Side-chain substitutions in a minibinder against an actinomycete histidine phosphatase family protein

The target, a histidine phosphatase family protein from Actinomycetes, possibly one domain of it: MTEATRRLVLLRHAKAEWSDNDDHERPLAERGRKEAPVAGQWLAGSGVVPELTLCSTATRCRDTWKLVVAELPQRPKTVYDERIYEASLGELIAILNETSDEVEDLMVVGHNPGLHALADALAGEAEGDLLARMNRSGYPTSATTVLTFSGSWKNVEHGVGRLVAFWSPHA

The starting minibinder, 80 residues long: MKDDFILQALTRKDGIVLLLVYVAPKGSPNLRIVEVLKMKGVTEENLFEEIKKALYEKLPKDILKRLLESGYEVEVIEDD

Folding the sequences together gives this model.
Amino acid sequence: MTEATRRLVLLRHAKAEWSDNDDHERPLAERGRKEAPVAGQWLAGSGVVPELTLCSTATRCRDTWKLVVAELPQRPKTVYDERIYEASLGELIAILNETSDEVEDLMVVGHNPGLHALADALAGEAEGDLLARMNRSGYPTSATTVLTFSGSWKNVEHGVGRLVAFWSPHA
Amino acid sequence: MKDDFILQALTRKDGIVLLLVYVAPKGSPNLRIVEVLKMKGVTEENLFEEIKKALYEKLPKDILKRLLESGYEVEVIEDD
Repeated sequence: MTEATRRLVLLRHAKAEWSDNDDHERPLAERGRKEAPVAGQWLAGSGVVPELTLCSTATRCRDTWKLVVAELPQRPKTVYDERIYEASLGELIAILNETSDEVEDLMVVGHNPGLHALADALAGEAEGDLLARMNRSGYPTSATTVLTFSGSWKNVEHGVGRLVAFWSPHA
Repeated sequence: MKDDFILQALTRKDGIVLLLVYVAPKGSPNLRIVEVLKMKGVTEENLFEEIKKALYEKLPKDILKRLLESGYEVEVIEDD
């Protein structure tokens, strides 16, 4: 068996409102509810439809994903995982490392700085100027990254992938 | 032969700031994240003082030395 090409999609939740007390339960802001479907439309138009989505349990991530998935031609299997809530780079890599190799197209819906750091760390290569564009953007809400790599999820580490797409609502 | 350091201060309304420290290696146009520092209790008035404090307290010494030798720019971006 030759090494399979795998695809990782990273989506930062859409803009959320501030809450007086429960950060985990902060709802999407009006702008976020408008921008999340556009991220979904971009994914659909780019032919990027995951088989499996790992989504943070935070309300803003769940609601972002519901709006995004409504725009996709197929609904992927979705697992809500509390470990993604404010996960560090290392915690995110560990989650990727335990993903079944039967999954070729994986999506993670989560938070900064973890997602931005993950995209940067995994991008050993990048198409064109995408790395510069991604990093100078500050990885805003609704930012979406697509990376590809060869081999097993258990071997995901710094530099393994190639950054092939970056989108944000303000670009 | 020169390193370029750029700092992005992603400001939140609750006074938390995420400071992303970027370096462009010699001759490369590509910025890479080398550190992410979290600051609390930050206001518009004390932002730069808190940035300097975080750099001196939390940045690895070799990176701090290079940053001080080359200088750095700060971009401030609201992160809502």

The site has a helical part and a part made mostly of loops. In the first, binder strands 1 to 3 and a connecting loop meet target P113, H116, D120, L131, N135 and R136. In the second, a binder loop rests on target W18, and the binder's acidic C-terminal tail pairs with target R12 and K15. All structures and changes in binding described here are computed, and none is measured. Each candidate is made from the incumbent, the best design so far, and compared with it.

1. The first candidate substitutes D to S at position 80, where the binder's terminal aspartate lies against target K15 and forms a salt bridge with it. The modelled interaction gets weaker. Serine still touches K15 and hydrogen-bonds to it, which suggests that a neutral partner does not make up for the lost negative charge.

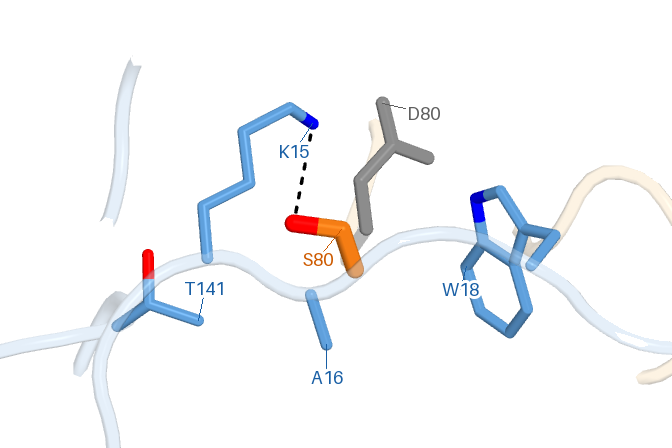
D to S at binder position 80, with the old side chain in gray, the new one in orange, and target K15, A16, W18 and T141 in blue. Each close-up shows one of several predicted models, with close polar atoms joined by dashes; a bond that most other predictions lack is treated as absent in the text.

2. R to Y at position 32 alters strand 3. The arginine forms a salt bridge with target D120, hydrogen-bonds to the backbone of D120 and A123, and rests against L131. The substitution is predicted to impair binding. This candidate cannot be placed reliably on the target, so its contacts are unknown, but tyrosine probably cannot replace arginine's charge and multiple hydrogen-bond donors.

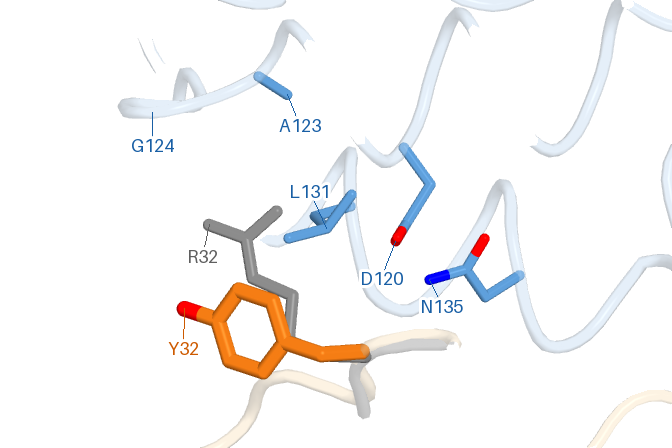
R to Y at binder position 32, with target D120, A123, G124, L131 and N135.

3. D to N at position 79 changes the tail residue that forms a salt bridge with target R12. The result is a predicted loss. The modelled complex is too uncertain to show what asparagine touches. Because the two side chains are nearly the same size, the missing charge is the likely cause.

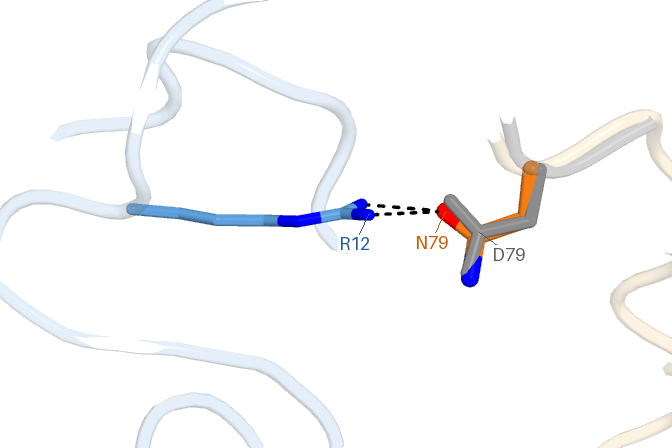
D to N at binder position 79, with target R12.

4. D to K at position 80 reverses the charge of the residue paired with target K15. Predicted binding weakens. The lysine hydrogen-bonds through its backbone to target T141, while the K15 contacts disappear, as does the salt bridge from binder R32 to target D120. Together with the serine result, this suggests that the basic surface here prefers an acidic partner.

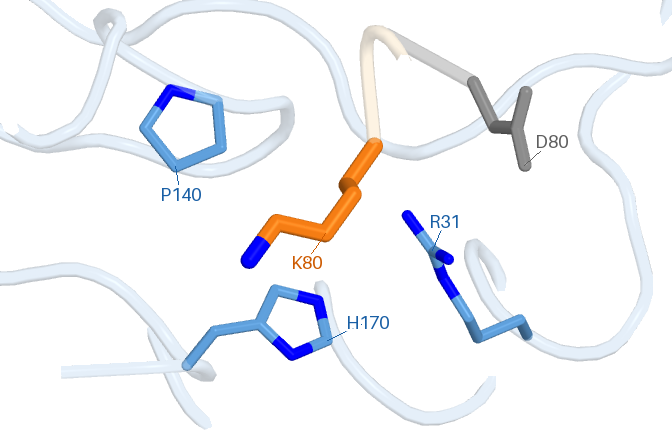
D to K at binder position 80, with the old binder laid onto the new pose, beside target R31, P140 and H170.

5. On strand 1, L to W at position 10 enlarges a side chain that only grazes target G138. The modelled interaction gets weaker, and the starting design remains the incumbent. Tryptophan makes fuller contact with G138, but binder Q8 loses its hydrogen bonds to the backbone of target N135 and R136. The bulky ring may hold the strand away from those partners.

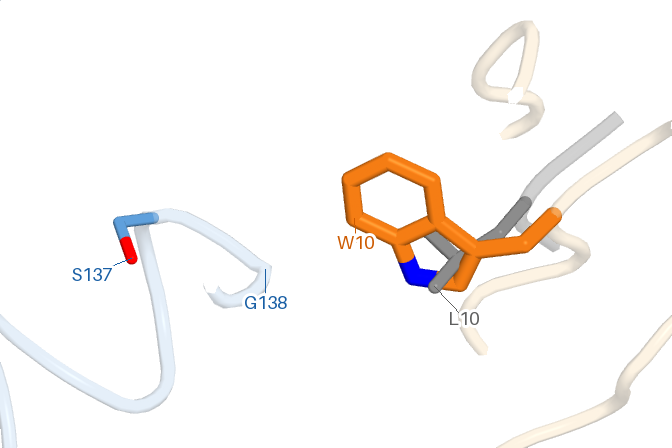
L to W at binder position 10, with target S137 and G138.

6. L to F at position 31 replaces a loop residue that leans on target R136 and hydrogen-bonds through its backbone to N135. This is predicted to improve binding, and the candidate becomes the incumbent. F31 keeps the backbone bond but shows no packing against R136 in this model, and binder Q8 loses its bond to the R136 backbone. These contacts do not explain the gain.

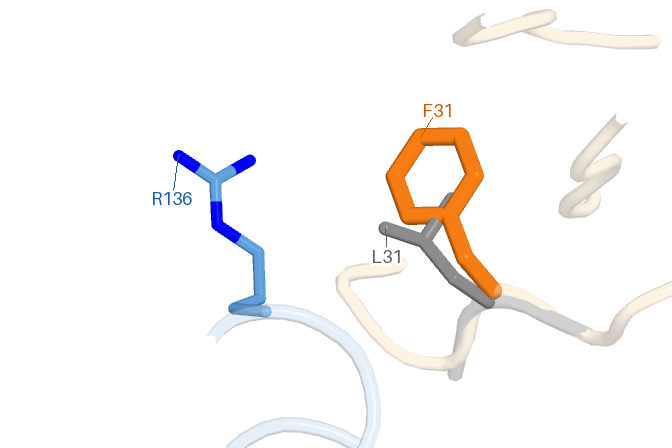
L to F at binder position 31, with target R136.

7. D to E at position 80 lengthens the terminal acid. In the new incumbent, the aspartate touches target K15, forms salt bridges with target K15 and R31, and hydrogen-bonds to T141. Predicted binding is about the same, so D80 stays. Glutamate keeps the packing against K15 and the salt bridge with R31 but loses the other bonds. Across the variants at this position, negative charge appears to matter more than the exact pairing.

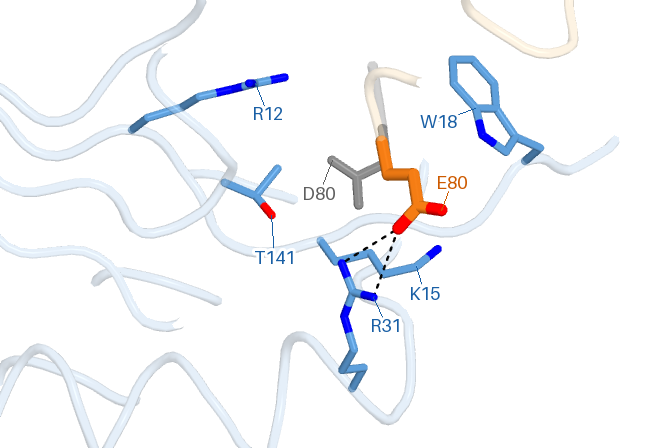
D to E at binder position 80, with target R12, K15, W18, R31 and T141.

8. This candidate combines I to L at position 33 with V to I at position 36, both on strand 3. I33 sits against target H116 and D120 and makes a backbone hydrogen bond to D120, while V36 touches target P113. The modelled interaction is essentially unchanged, and neither substitution is kept. Both new residues preserve the old contacts, as is plausible for such similar aliphatic side chains. Elsewhere, binder Q8 regains its bond to the target R136 backbone, and binder Y22 loses a hydrogen bond to H116.

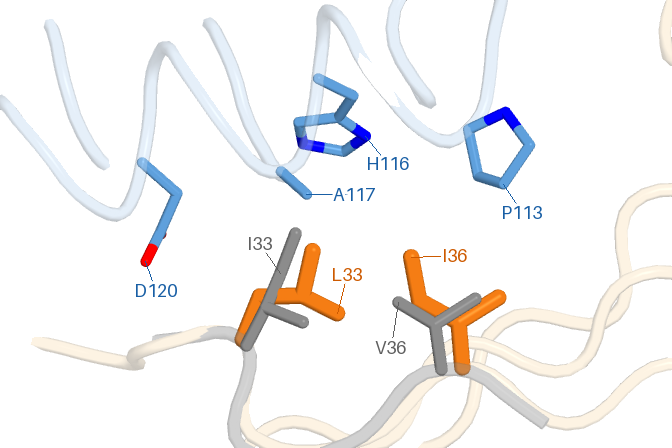
I to L at binder position 33 and V to I at position 36, with target P113, H116, A117 and D120.

9. P to W at position 29 replaces a loop proline that just brushes target A132. There is no clear predicted gain or loss, and P29 stays. Tryptophan finds no lasting contact with the target. Binder R12 moves near the like charge of target R26, binder F31 loses its backbone bond to target N135, and binder R32 loses its salt bridge with target D120. The contacts do not explain why these changes cost so little.

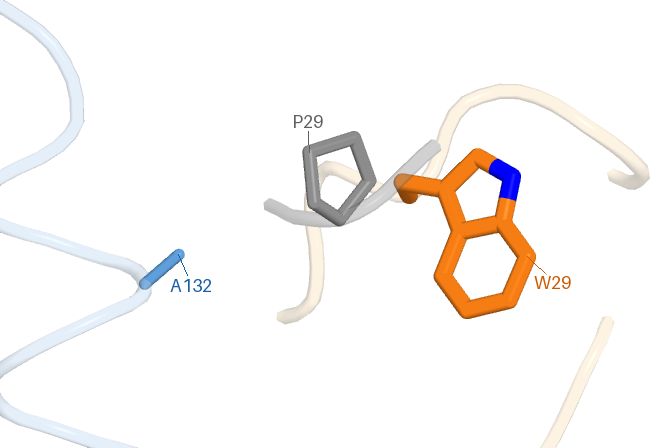
P to W at binder position 29, with target A132.

10. I to W at position 33 puts a large ring where isoleucine meets target H116 and D120. The substitution is predicted to impair binding. Tryptophan keeps those contacts and also reaches target P113 and A117, and binder Q8 regains its bond to the target R136 backbone. However, binder V36 loses contact with P113. Since leucine is tolerated in candidate 8, the ring may crowd strand 3 against the helix, touching more of the target while fitting it less well.

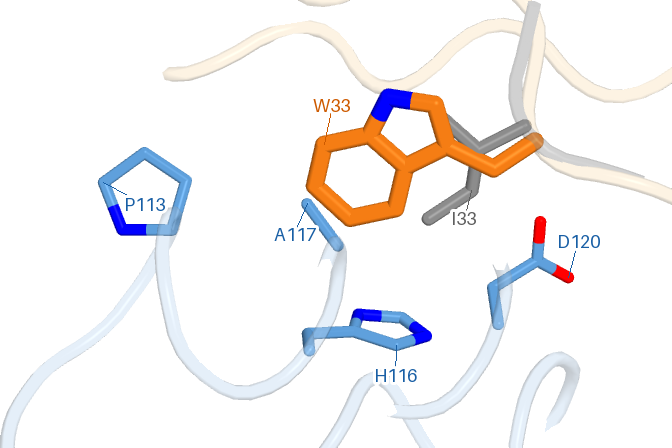
I to W at binder position 33, with target P113, H116, A117 and D120.

11. Q to H at position 8 is paired with V to D at position 36. In the incumbent, Q8 hydrogen-bonds to the backbone of target N135, and V36 rests on target P113. Predicted binding stays about level, so the incumbent stands. H8 trades the hydrogen bond for packing against target R136, and D36 still touches P113. Binder R12 gains a salt bridge with target D23 while approaching the positive R26, and binder Y22 loses its bond to target H116. These effects may offset one another, and neither substitution can be judged alone.

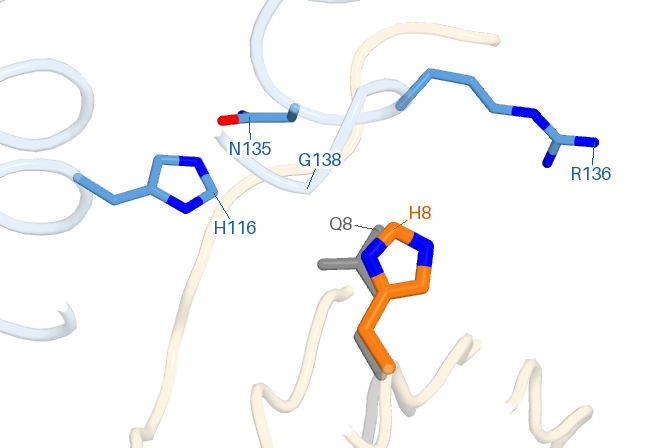
Q to H at binder position 8, with target H116, N135, R136 and G138.

12. Y to L at position 22 changes a strand 2 residue that hydrogen-bonds to target H116 and to the backbone of N135, and also lies against N135. The modelled interaction gets much stronger, and L22 joins F31 in the incumbent. Leucine itself only skims target N135 and R136, but binder I6 now packs against R136 and binder Q8 bonds to its backbone. The smaller side chain may let strand 1 settle against the target, which could outweigh the tyrosine's hydrogen bonds.

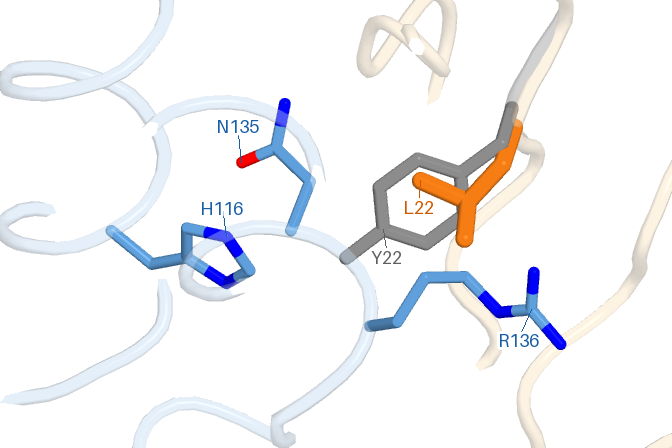
Y to L at binder position 22, with target H116, N135 and R136.

13. K to L at position 13 replaces a loop lysine that lies against target W18. The modelled interaction holds about steady, and the substitution is not carried forward. Leucine makes no consistent target contact, and binder R12 loses its contact with W18, while binder N30 gains one with target L131. Added hydrophobicity alone does not seem to bring this loop onto the ring.

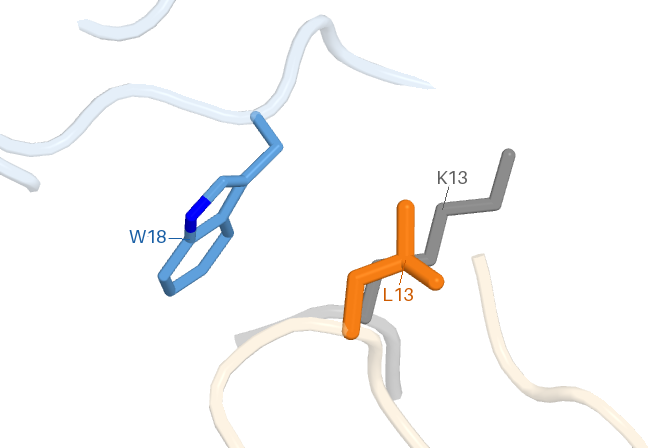
K to L at binder position 13, with target W18.

14. Q to K at position 8 adds a charge to a residue that, in the incumbent, hydrogen-bonds to the backbone of target R136. A predicted loss follows. Lysine keeps that bond and adds packing against R136, so no lost contact accounts for the result. Repulsion from the arginine is a plausible reason, consistent with the tolerance of a mostly neutral histidine in candidate 11.

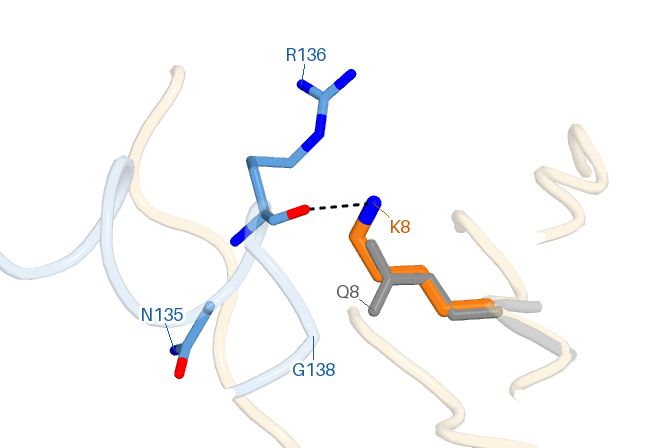
Q to K at binder position 8, with target N135, R136 and G138.

15. K to P at position 13 comes with L to H at position 18, on strand 2. The lysine contacts target W18 and the leucine contacts target P113. The pair is predicted to improve binding, and both are kept. Each new residue retains its predecessor's partner. Binder R12 gains a salt bridge with target D23, and binder L20 and L22 gain packing against target H116 and N135, respectively. Meanwhile, binder Q8 loses its bond to the target R136 backbone, and binder D14 leaves W18. Proline may stiffen the loop in a useful shape, and histidine offers P113 a flat ring, but the gain cannot be assigned to either alone.

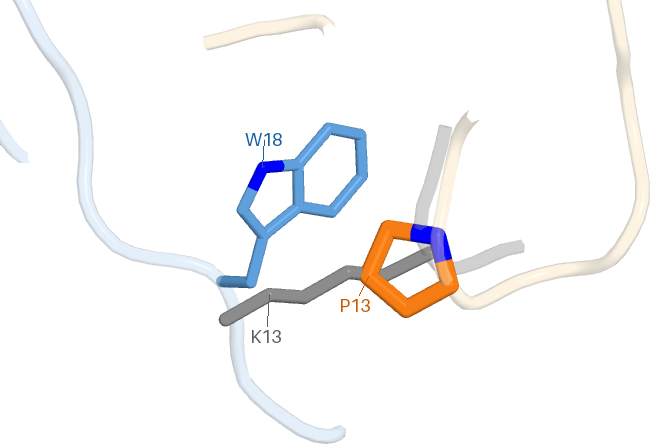
K to P at binder position 13, with the old binder laid onto the new pose, beside target W18.

Candidate 15 is the best design overall. It carries K to P at position 13, L to H at position 18, Y to L at position 22 and L to F at position 31. Its modelled interaction is much stronger than that of the starting design, and its interface is predicted with confidence.

Its sequence: MKDDFILQALTRPDGIVHLLVLVAPKGSPNFRIVEVLKMKGVTEENLFEEIKKALYEKLPKDILKRLLESGYEVEVIEDD

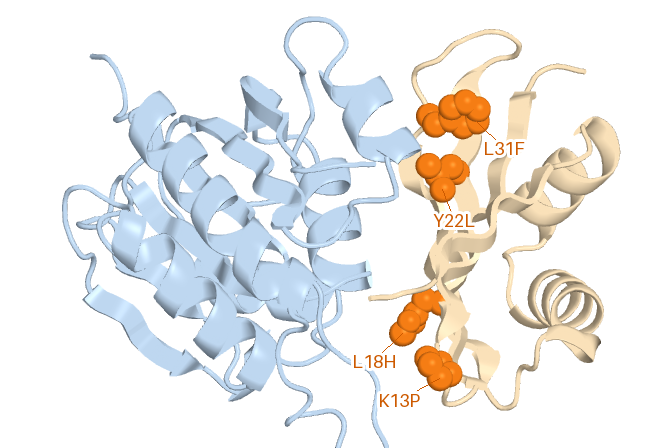
The whole final complex, with the target in pale blue, the binder in pale orange and the side chains that differ from the start as orange spheres.

The predictions favor a binder that covers the target's helices with side chains of moderate size. Binder H18, L20, I33 and V36 together cover target P113, H116 and D120, and binder R32 adds a salt bridge with D120 and hydrogen bonds to the nearby backbone. Around target N135 and R136, the predictions favor leucine over tyrosine at position 22, the largest single gain, along with phenylalanine at 31 and an uncharged residue such as glutamine at 8. In the best design, R136 also receives packing from binder I6 and F31 and a salt bridge from binder E75.

In the loop-rich part of the site, the predictions favor acids at binder positions 79 and 80, facing target R12 and K15. They also favor proline at 13 against target W18, tested only together with histidine at 18, while binder R12 touches the same tryptophan and pairs with target D23. The changes to avoid, on these predictions, are neutralizing or reversing the tail's charges, replacing R32 with tyrosine, placing lysine at position 8, and putting tryptophan at position 10 or 33, where added contact comes with the loss of a neighbor's.